# Side-chain changes in a nanobody against the anti-sigma F factor antagonist

The target was the anti-sigma F factor antagonist of Bacillota, a regulator of sporulation. Its binding site combined a largely nonpolar helical surface with neighboring loops.

Target sequence: MILKTERQGANLIVFIDGELDLETAPLFKETIEKKLNQYESVRHLILDLEKVSFIDSSGLGAILGRYKRLSGQGGKISAIKVSQPVKRIFELSGLLKVVKIYENRQQALDNK

Starting nanobody: EVQLVESGGRLVRTGGSLRLSCAASGFTSRIVVMGWFRQAPGKEREVVAAILVMVDYTWHADSVKGRFTISRDNAKNTVYLQMNSLKPEDTAVYYCAAIAWGRDRRTPIMYWGQGTQVTVSS

Co-folded model of the target and the binder:
Amino acid sequence: MILKTERQGANLIVFIDGELDLETAPLFKETIEKKLNQYESVRHLILDLEKVSFIDSSGLGAILGRYKRLSGQGGKISAIKVSQPVKRIFELSGLLKVVKIYENRQQALDNK
Amino acid sequence: EVQLVESGGRLVRTGGSLRLSCAASGFTSRIVVMGWFRQAPGKEREVVAAILVMVDYTWHADSVKGRFTISRDNAKNTVYLQMNSLKPEDTAVYYCAAIAWGRDRRTPIMYWGQGTQVTVSS
């Protein structure tokens, strides 16, 4: 799994390349936690999931953990470029109630 | 063969309690999510609660928060829905559902139980 991050004001954009599962979820968590500690003004985490084809319960749990932290600070999480298989998992798990899906980066940035 | 078997649906009075269970069997790959959906007459099926298998994360729809609790027996691939303070608007067929990835790890497969009727009377 390869992670890239980009900060734009109060937005932190995370590009995820690979699988988000039991083995990779710790790196995902640690990378995002480090950036949130470094940039205390971030209120919007945007996950670019274009290159994510597989996610398990550990990966979903890691996303929910970031949501819990951000929502406690008045922040939010969005996802962009979500594949249909991954979107289906979000729908069943109820994650769409806490993670809003947009088609692209600009849409996520424009909607707060 | 893959099966999800619900049990526990019945007629109860308003304010009553009910526990549904769903046993999963025949899965050859790990289940990612298990959950409960419901469908009232003339309405679309809606998610009620979900649990991420093998992690300590649950989710409940706003309409049932504080009244319904999903839980899981990790040893048996069984999930439960504890329903308290039942209301007539909770009347529905309740379905157990599970998602597991196929062997190619590219196709999520969604499995449904046959449903169990819950009726809440005045």
């Amino acid at each position: 799994m390869i992670l890239k991050t980009e900060r734009q004001g109060a937005n932190l954009i995370v590009f995820i390349d690979g699988e988000l599962d039991l083995e990779t979820a710790p790196l995902f968590k640690e990378t995002i936690e480090k950036k949130l500690n470094q940039y205390e003004s971030v209120r919007h985490l945007i996950l670019d999931l274009e290159k994510v084809s597989f996610i398990d319960s550990s990966g979903l749990g890691a996303i929910l953990g970031r949501y819990k932290r951000l929502s406690g600070q008045g922040g939010k999480i969005s996802a962009i470029k979500v594949s249909q298989p991954v979107k289906r998992i979000f729908e069943l798990s109820g994650l769409l109630k806490v993670v809003k899906i947009y088609e692209n980066r600009q849409q996520a940035l424009d909607n707060k | 063969e893959v099966q999800l078997v619900e049990s526990g649906g019945r007629l109860v009075r308003t304010g009553g309690s009910l526990r549904l269970s769903c046993a999963a069997s025949g899965f050859t790959s790990r289940i990612v999510v298990m959950g409960w959906f419901r469908q009232a007459p003339g309405k679309e099926r809606e998610v009620v609660a979900a649990i991420l298998v093998m992690v300590d994360y649950t989710w409940h729809a706003d309409s049932v928060k504080g009244r319904f609790t999903i839980s899981r027996d990790n040893a048996k691939n069984t999930v439960y829905l504890q329903m308290n303070s039942l209301k007539p608007e909770d009347t529905a067929v309740y379905y157990c559902a599970a998602i597991a990835w196929g062997r190619d790890r590219r196709t999520p497969i969604m499995y449904w139980g046959q449903g169990t009727q819950v009726t809440v009377s005045s």

Residues are numbered sequentially along each chain, without an antibody numbering scheme. The target's helices supplied S57, L60, L64, P85, R88, I89, L92 and S93, among others, and its loops supplied E19, D21, S53 to D56, and G94. Structures and outcomes alike were computed, and none was confirmed by experiment. Each nanobody mutant was compared with the template, meaning the best design up to that point.

1. P108L, in CDR3, scored level with the starting template and was not kept. Leucine lay against target P85 and I89 just as proline had, which suggested that the ring was not essential there.

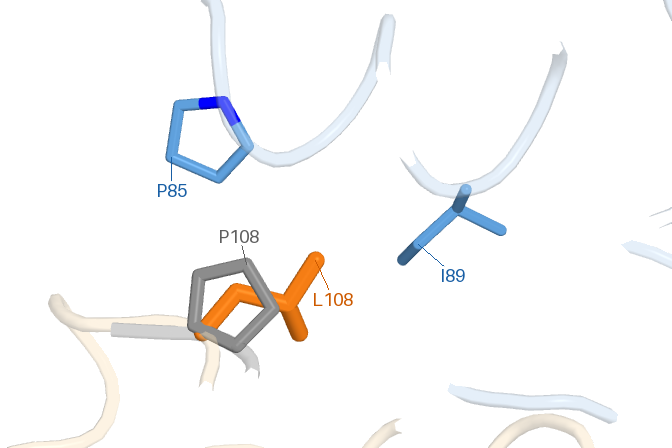
P108L beside target P85 and I89, with the old side chain in gray, the new one in orange and target residues in blue. Here and below, any dashes link polar atoms that lie close in one sampled model; only those that persist from model to model count as bonds in the text.

2. W101F, in CDR3, was strongly disfavored by the calculation. The tryptophan had contacted target F54, P85 and I89 and formed a hydrogen bond to the backbone of I55. Phenylalanine is smaller and lacks the indole NH, a plausible cause, although the mutant could not be placed reliably on the target.

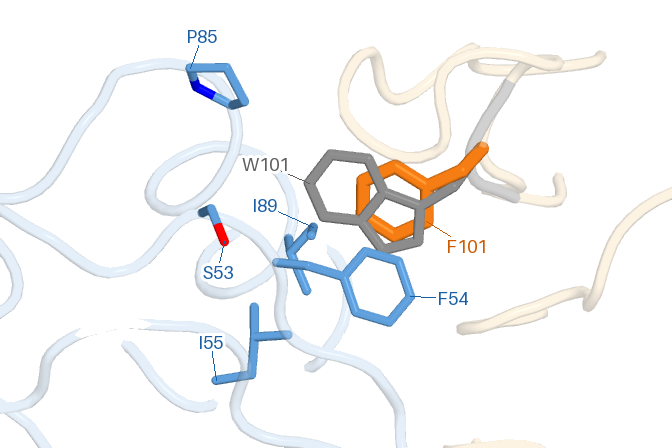
W101F with target F54, I55, P85 and I89.

3. I99L, in CDR3, was predicted to bind more tightly and became the template. Both isomers touched target I89 and L92. Nearby, nanobody V32 gained contact with I89, and nanobody P108 exchanged I89 for R88. Moving the branch one carbon farther from the backbone may have let these residues fit together better.

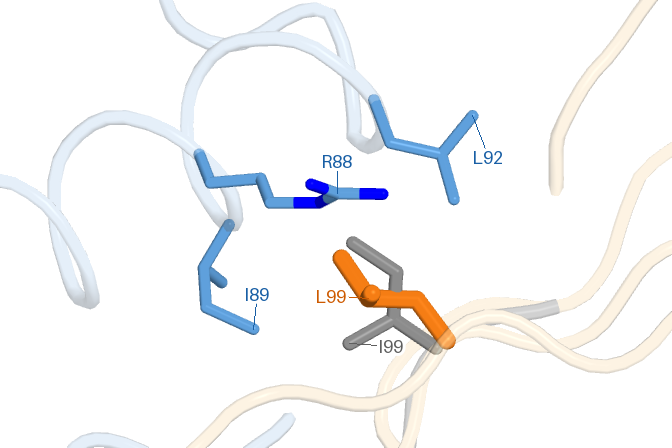
I99L with target R88, I89 and L92.

4. W101M scored far below the template. No dependable model of the complex emerged. Methionine is nonpolar, but it offers neither a broad ring to target F54, P85 and I89 nor a hydrogen-bond donor to I55. Nonpolar character alone was apparently insufficient.

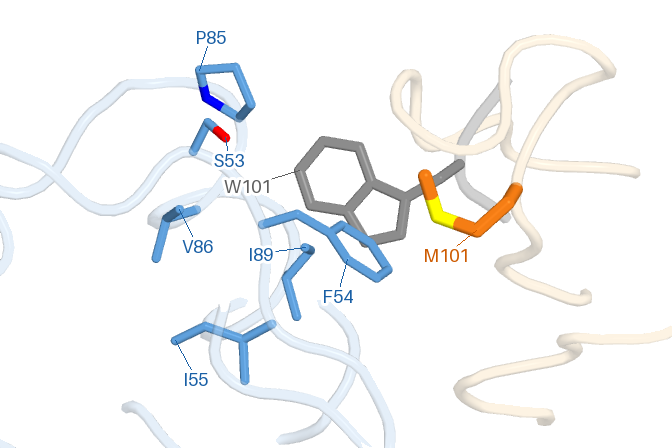
W101M with target F54, I55, P85, V86 and I89.

5. Y57F, in CDR2, gave a large predicted gain and was carried forward. The ring stayed against target L64 and now also met G94, while nanobody L99 reached target R88. The change removed only a hydroxyl group, which is costly to bury without a partner and probably suited this nonpolar patch poorly.

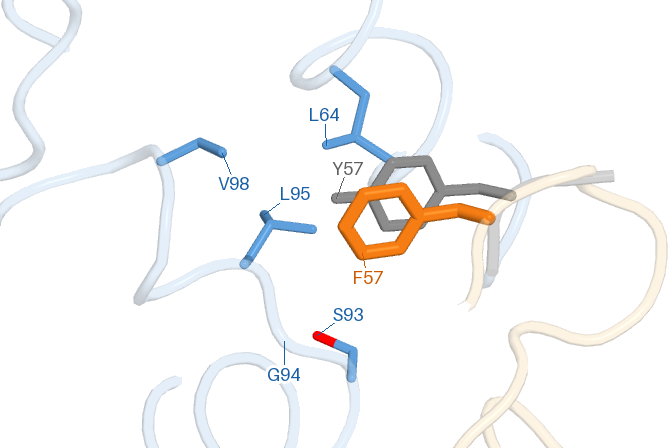
Y57F with target L64, S93, G94 and L95.

6. A50V, in CDR2, was predicted to destabilize the complex. Alanine had only grazed target L92, and valine made similarly faint contact with L92 and S93. However, nanobody V33 and framework residue F37 both lost L92, and nanobody V32 lost I89. The extra bulk seemed to disturb its neighbors while adding little itself.

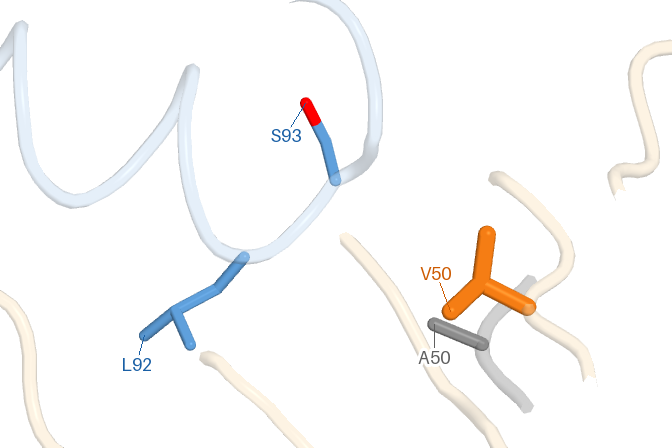
A50V with target L92 and S93.

7. M54G, in CDR2, made no appreciable difference, and the template was retained. Methionine had merely brushed target S57, and glycine made no consistent contact. The side chain therefore appeared to contribute little to the interface.

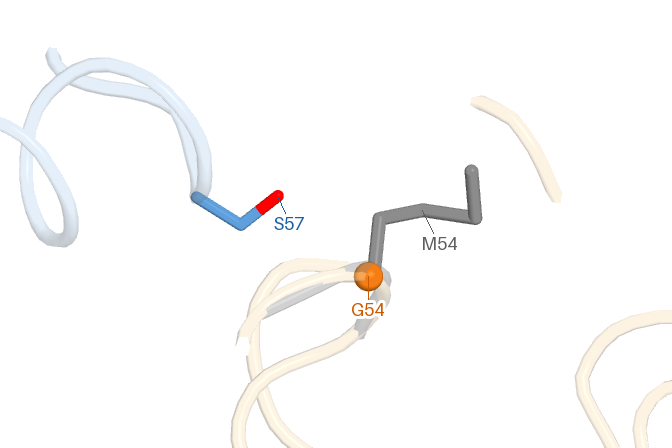
M54G with target S57.

8. V33T, in CDR1, was predicted to bind more weakly. Valine had rested against target L92 and S93, whereas threonine kept only S93. Nanobody F37 also lost L92, and nanobody W59 lost its hydrogen bond to that residue's backbone. Threonine is close to valine in shape, so placing a hydroxyl beside a leucine was the likely cost.

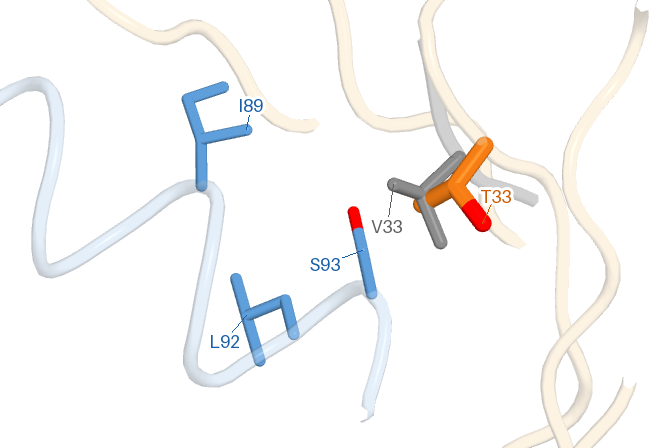
V33T with target I89, L92 and S93.

9. R105T, in CDR3, produced a large predicted loss. Arginine had formed salt bridges with target E19 and D21 and lain against F54. The short, neutral threonine kept only F54, and nanobody L99 lost target R88. The missing charge may have contributed, but this mutant could not separate that effect from those of threonine's branched shape.

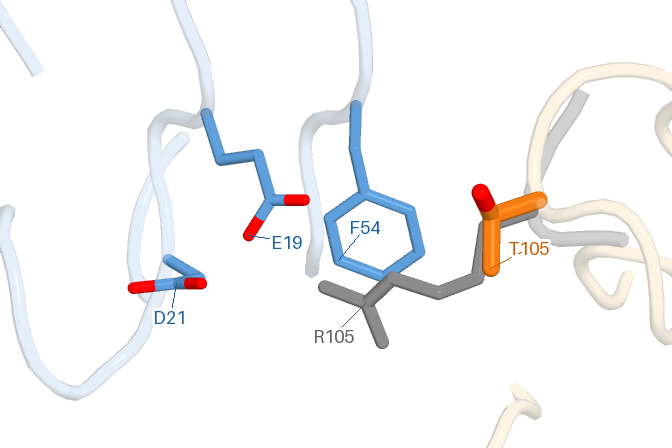
R105T with target E19, D21 and F54.

10. L52I, in CDR2, was favored by the calculation and entered the template. Isoleucine preserved the contacts with target L60 and S93 and added S57, while nanobody V32 gained L60. Since size and polarity were essentially unchanged, a closer match in shape was the probable reason.

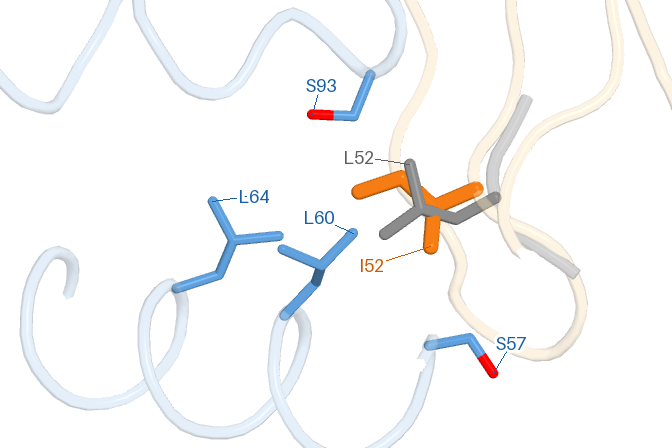
L52I with target S57, L60, L64 and S93.

11. P108T scored about the same as the template and was not adopted. Proline had contacted target P85 and R88. Threonine touched P85 and I89 and hydrogen-bonded to R88 through both backbone and side chain. Such bonds often just replace bonds to water, which may explain why they brought no advantage.

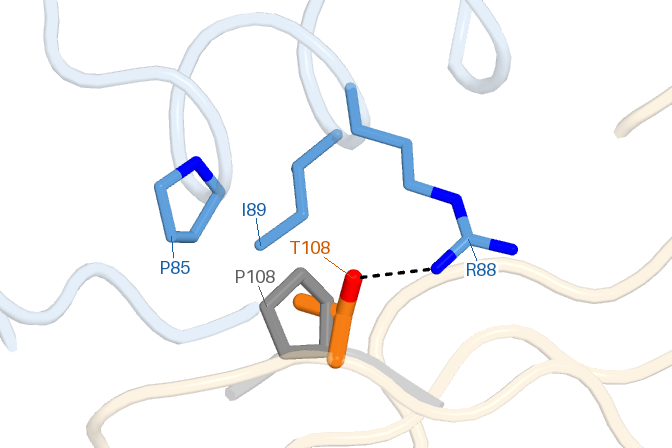
P108T with target P85, R88 and I89.

12. A50I scored below the template. Isoleucine reached target S93, where alanine had only skimmed L92, but nanobody V33 and F37 again lost L92, and nanobody F57 lost G94. The parallel with A50V suggested that the position had little room for a branched side chain.

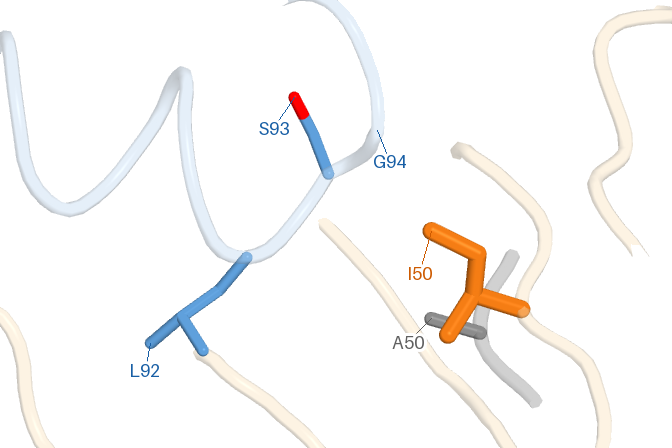
A50I with target L92, S93 and G94.

13. R105N left the prediction essentially unchanged, and arginine was retained. Like threonine, asparagine kept target F54 and gave up the salt bridges to E19 and D21. Loss of those bridges alone therefore could not account for R105T. The contacts did not explain the difference, and the two mutants had been made on different templates.

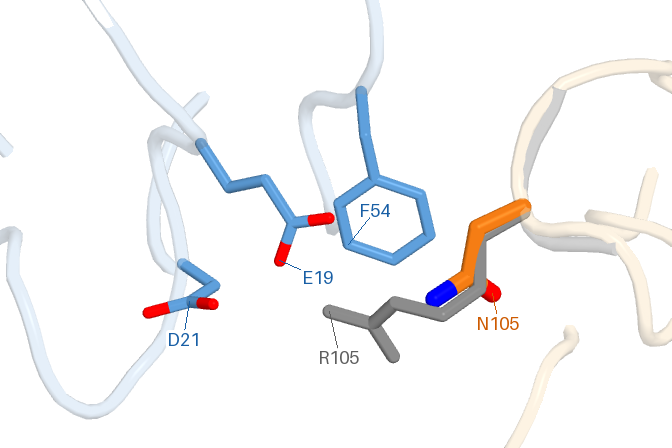
R105N with target E19, D21 and F54.

14. V32Y, in CDR1, was predicted to destabilize the complex severely. Valine had nestled among target D56, S57, L60 and I89. A tyrosine ring was probably too large for this space, though the mutant's placement was too uncertain to show its contacts.

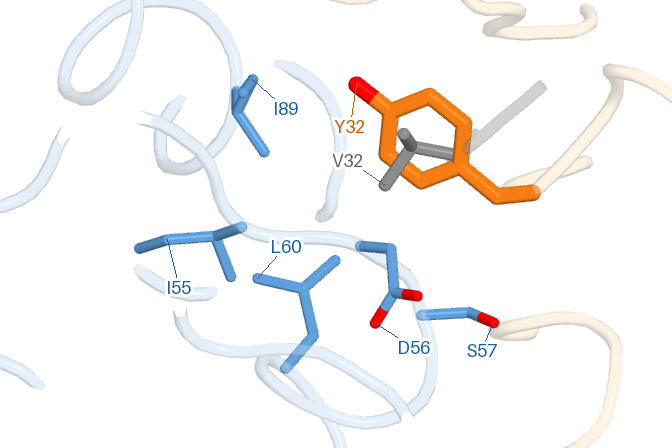
V32Y with target D56, S57, L60 and I89.

15. R106N, in CDR3, was neither favored nor disfavored and was not kept. Both side chains made only glancing contact with target S53 and P85, consistent with a peripheral position where charge mattered little.

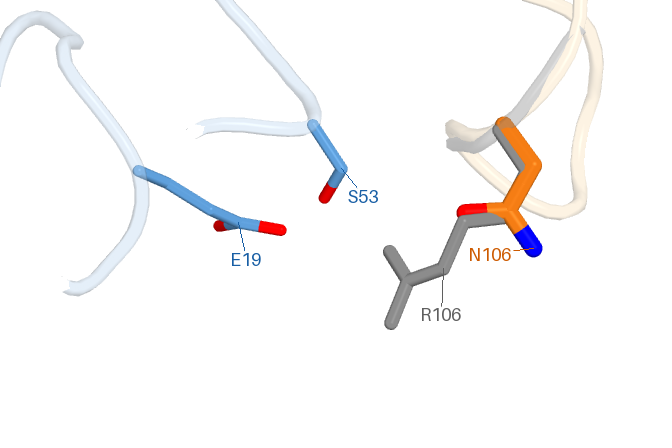
R106N with target E19 and S53.

16. I52V scored on a par with the template, which kept its isoleucine. Valine maintained the contacts with target S57, L60 and S93. Both residues branch at the β carbon, unlike leucine, so the branch point seemed to matter more than length.

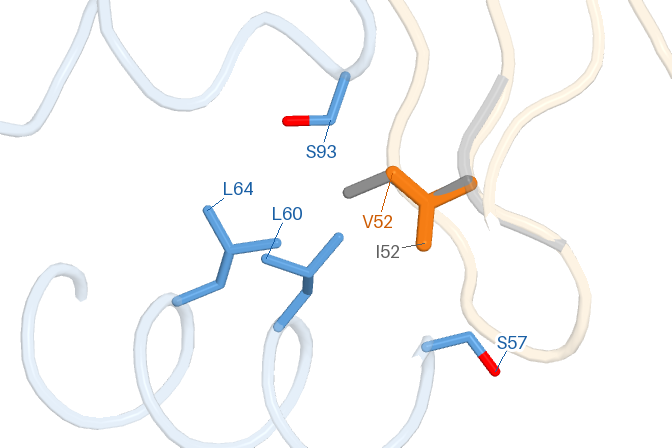
I52V with target S57, L60, L64 and S93.

The best design was L52I+Y57F+I99L. It scored far above the starting nanobody, and its interface was predicted with confidence.

Final sequence: EVQLVESGGRLVRTGGSLRLSCAASGFTSRIVVMGWFRQAPGKEREVVAAIIVMVDFTWHADSVKGRFTISRDNAKNTVYLQMNSLKPEDTAVYYCAALAWGRDRRTPIMYWGQGTQVTVSS

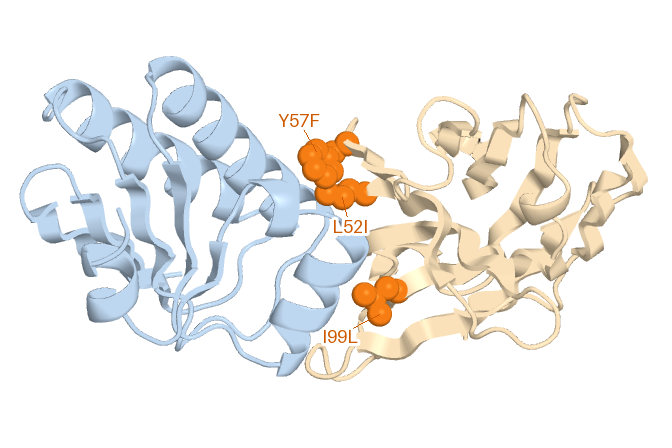
The final complex, with the target in pale blue, the nanobody in pale orange and the side chains of L52I+Y57F+I99L as orange spheres.

Overall, the predictions favored closely fitted nonpolar side chains over the target's helices. On the nanobody, this meant a compact valine at 32 between target L60 and I89, a β-branched residue at 52 against S57 and L60, and phenylalanine at 57 against L64 and G94. Target L92 was surrounded by nanobody V33, F37, L99 and M110, with W59 hydrogen-bonded to its backbone. Position 101 favored tryptophan, which could both cover target F54, P85 and I89 and bond to I55.

The calculations disfavored added bulk at nanobody positions 32 and 50, hydroxyl groups at 33 and 57, and phenylalanine or methionine at 101. Position 105 accepted arginine or asparagine, but threonine was heavily penalized. The changes tried at 54, 106 and 108 had little effect on predicted binding, even when they added hydrogen bonds.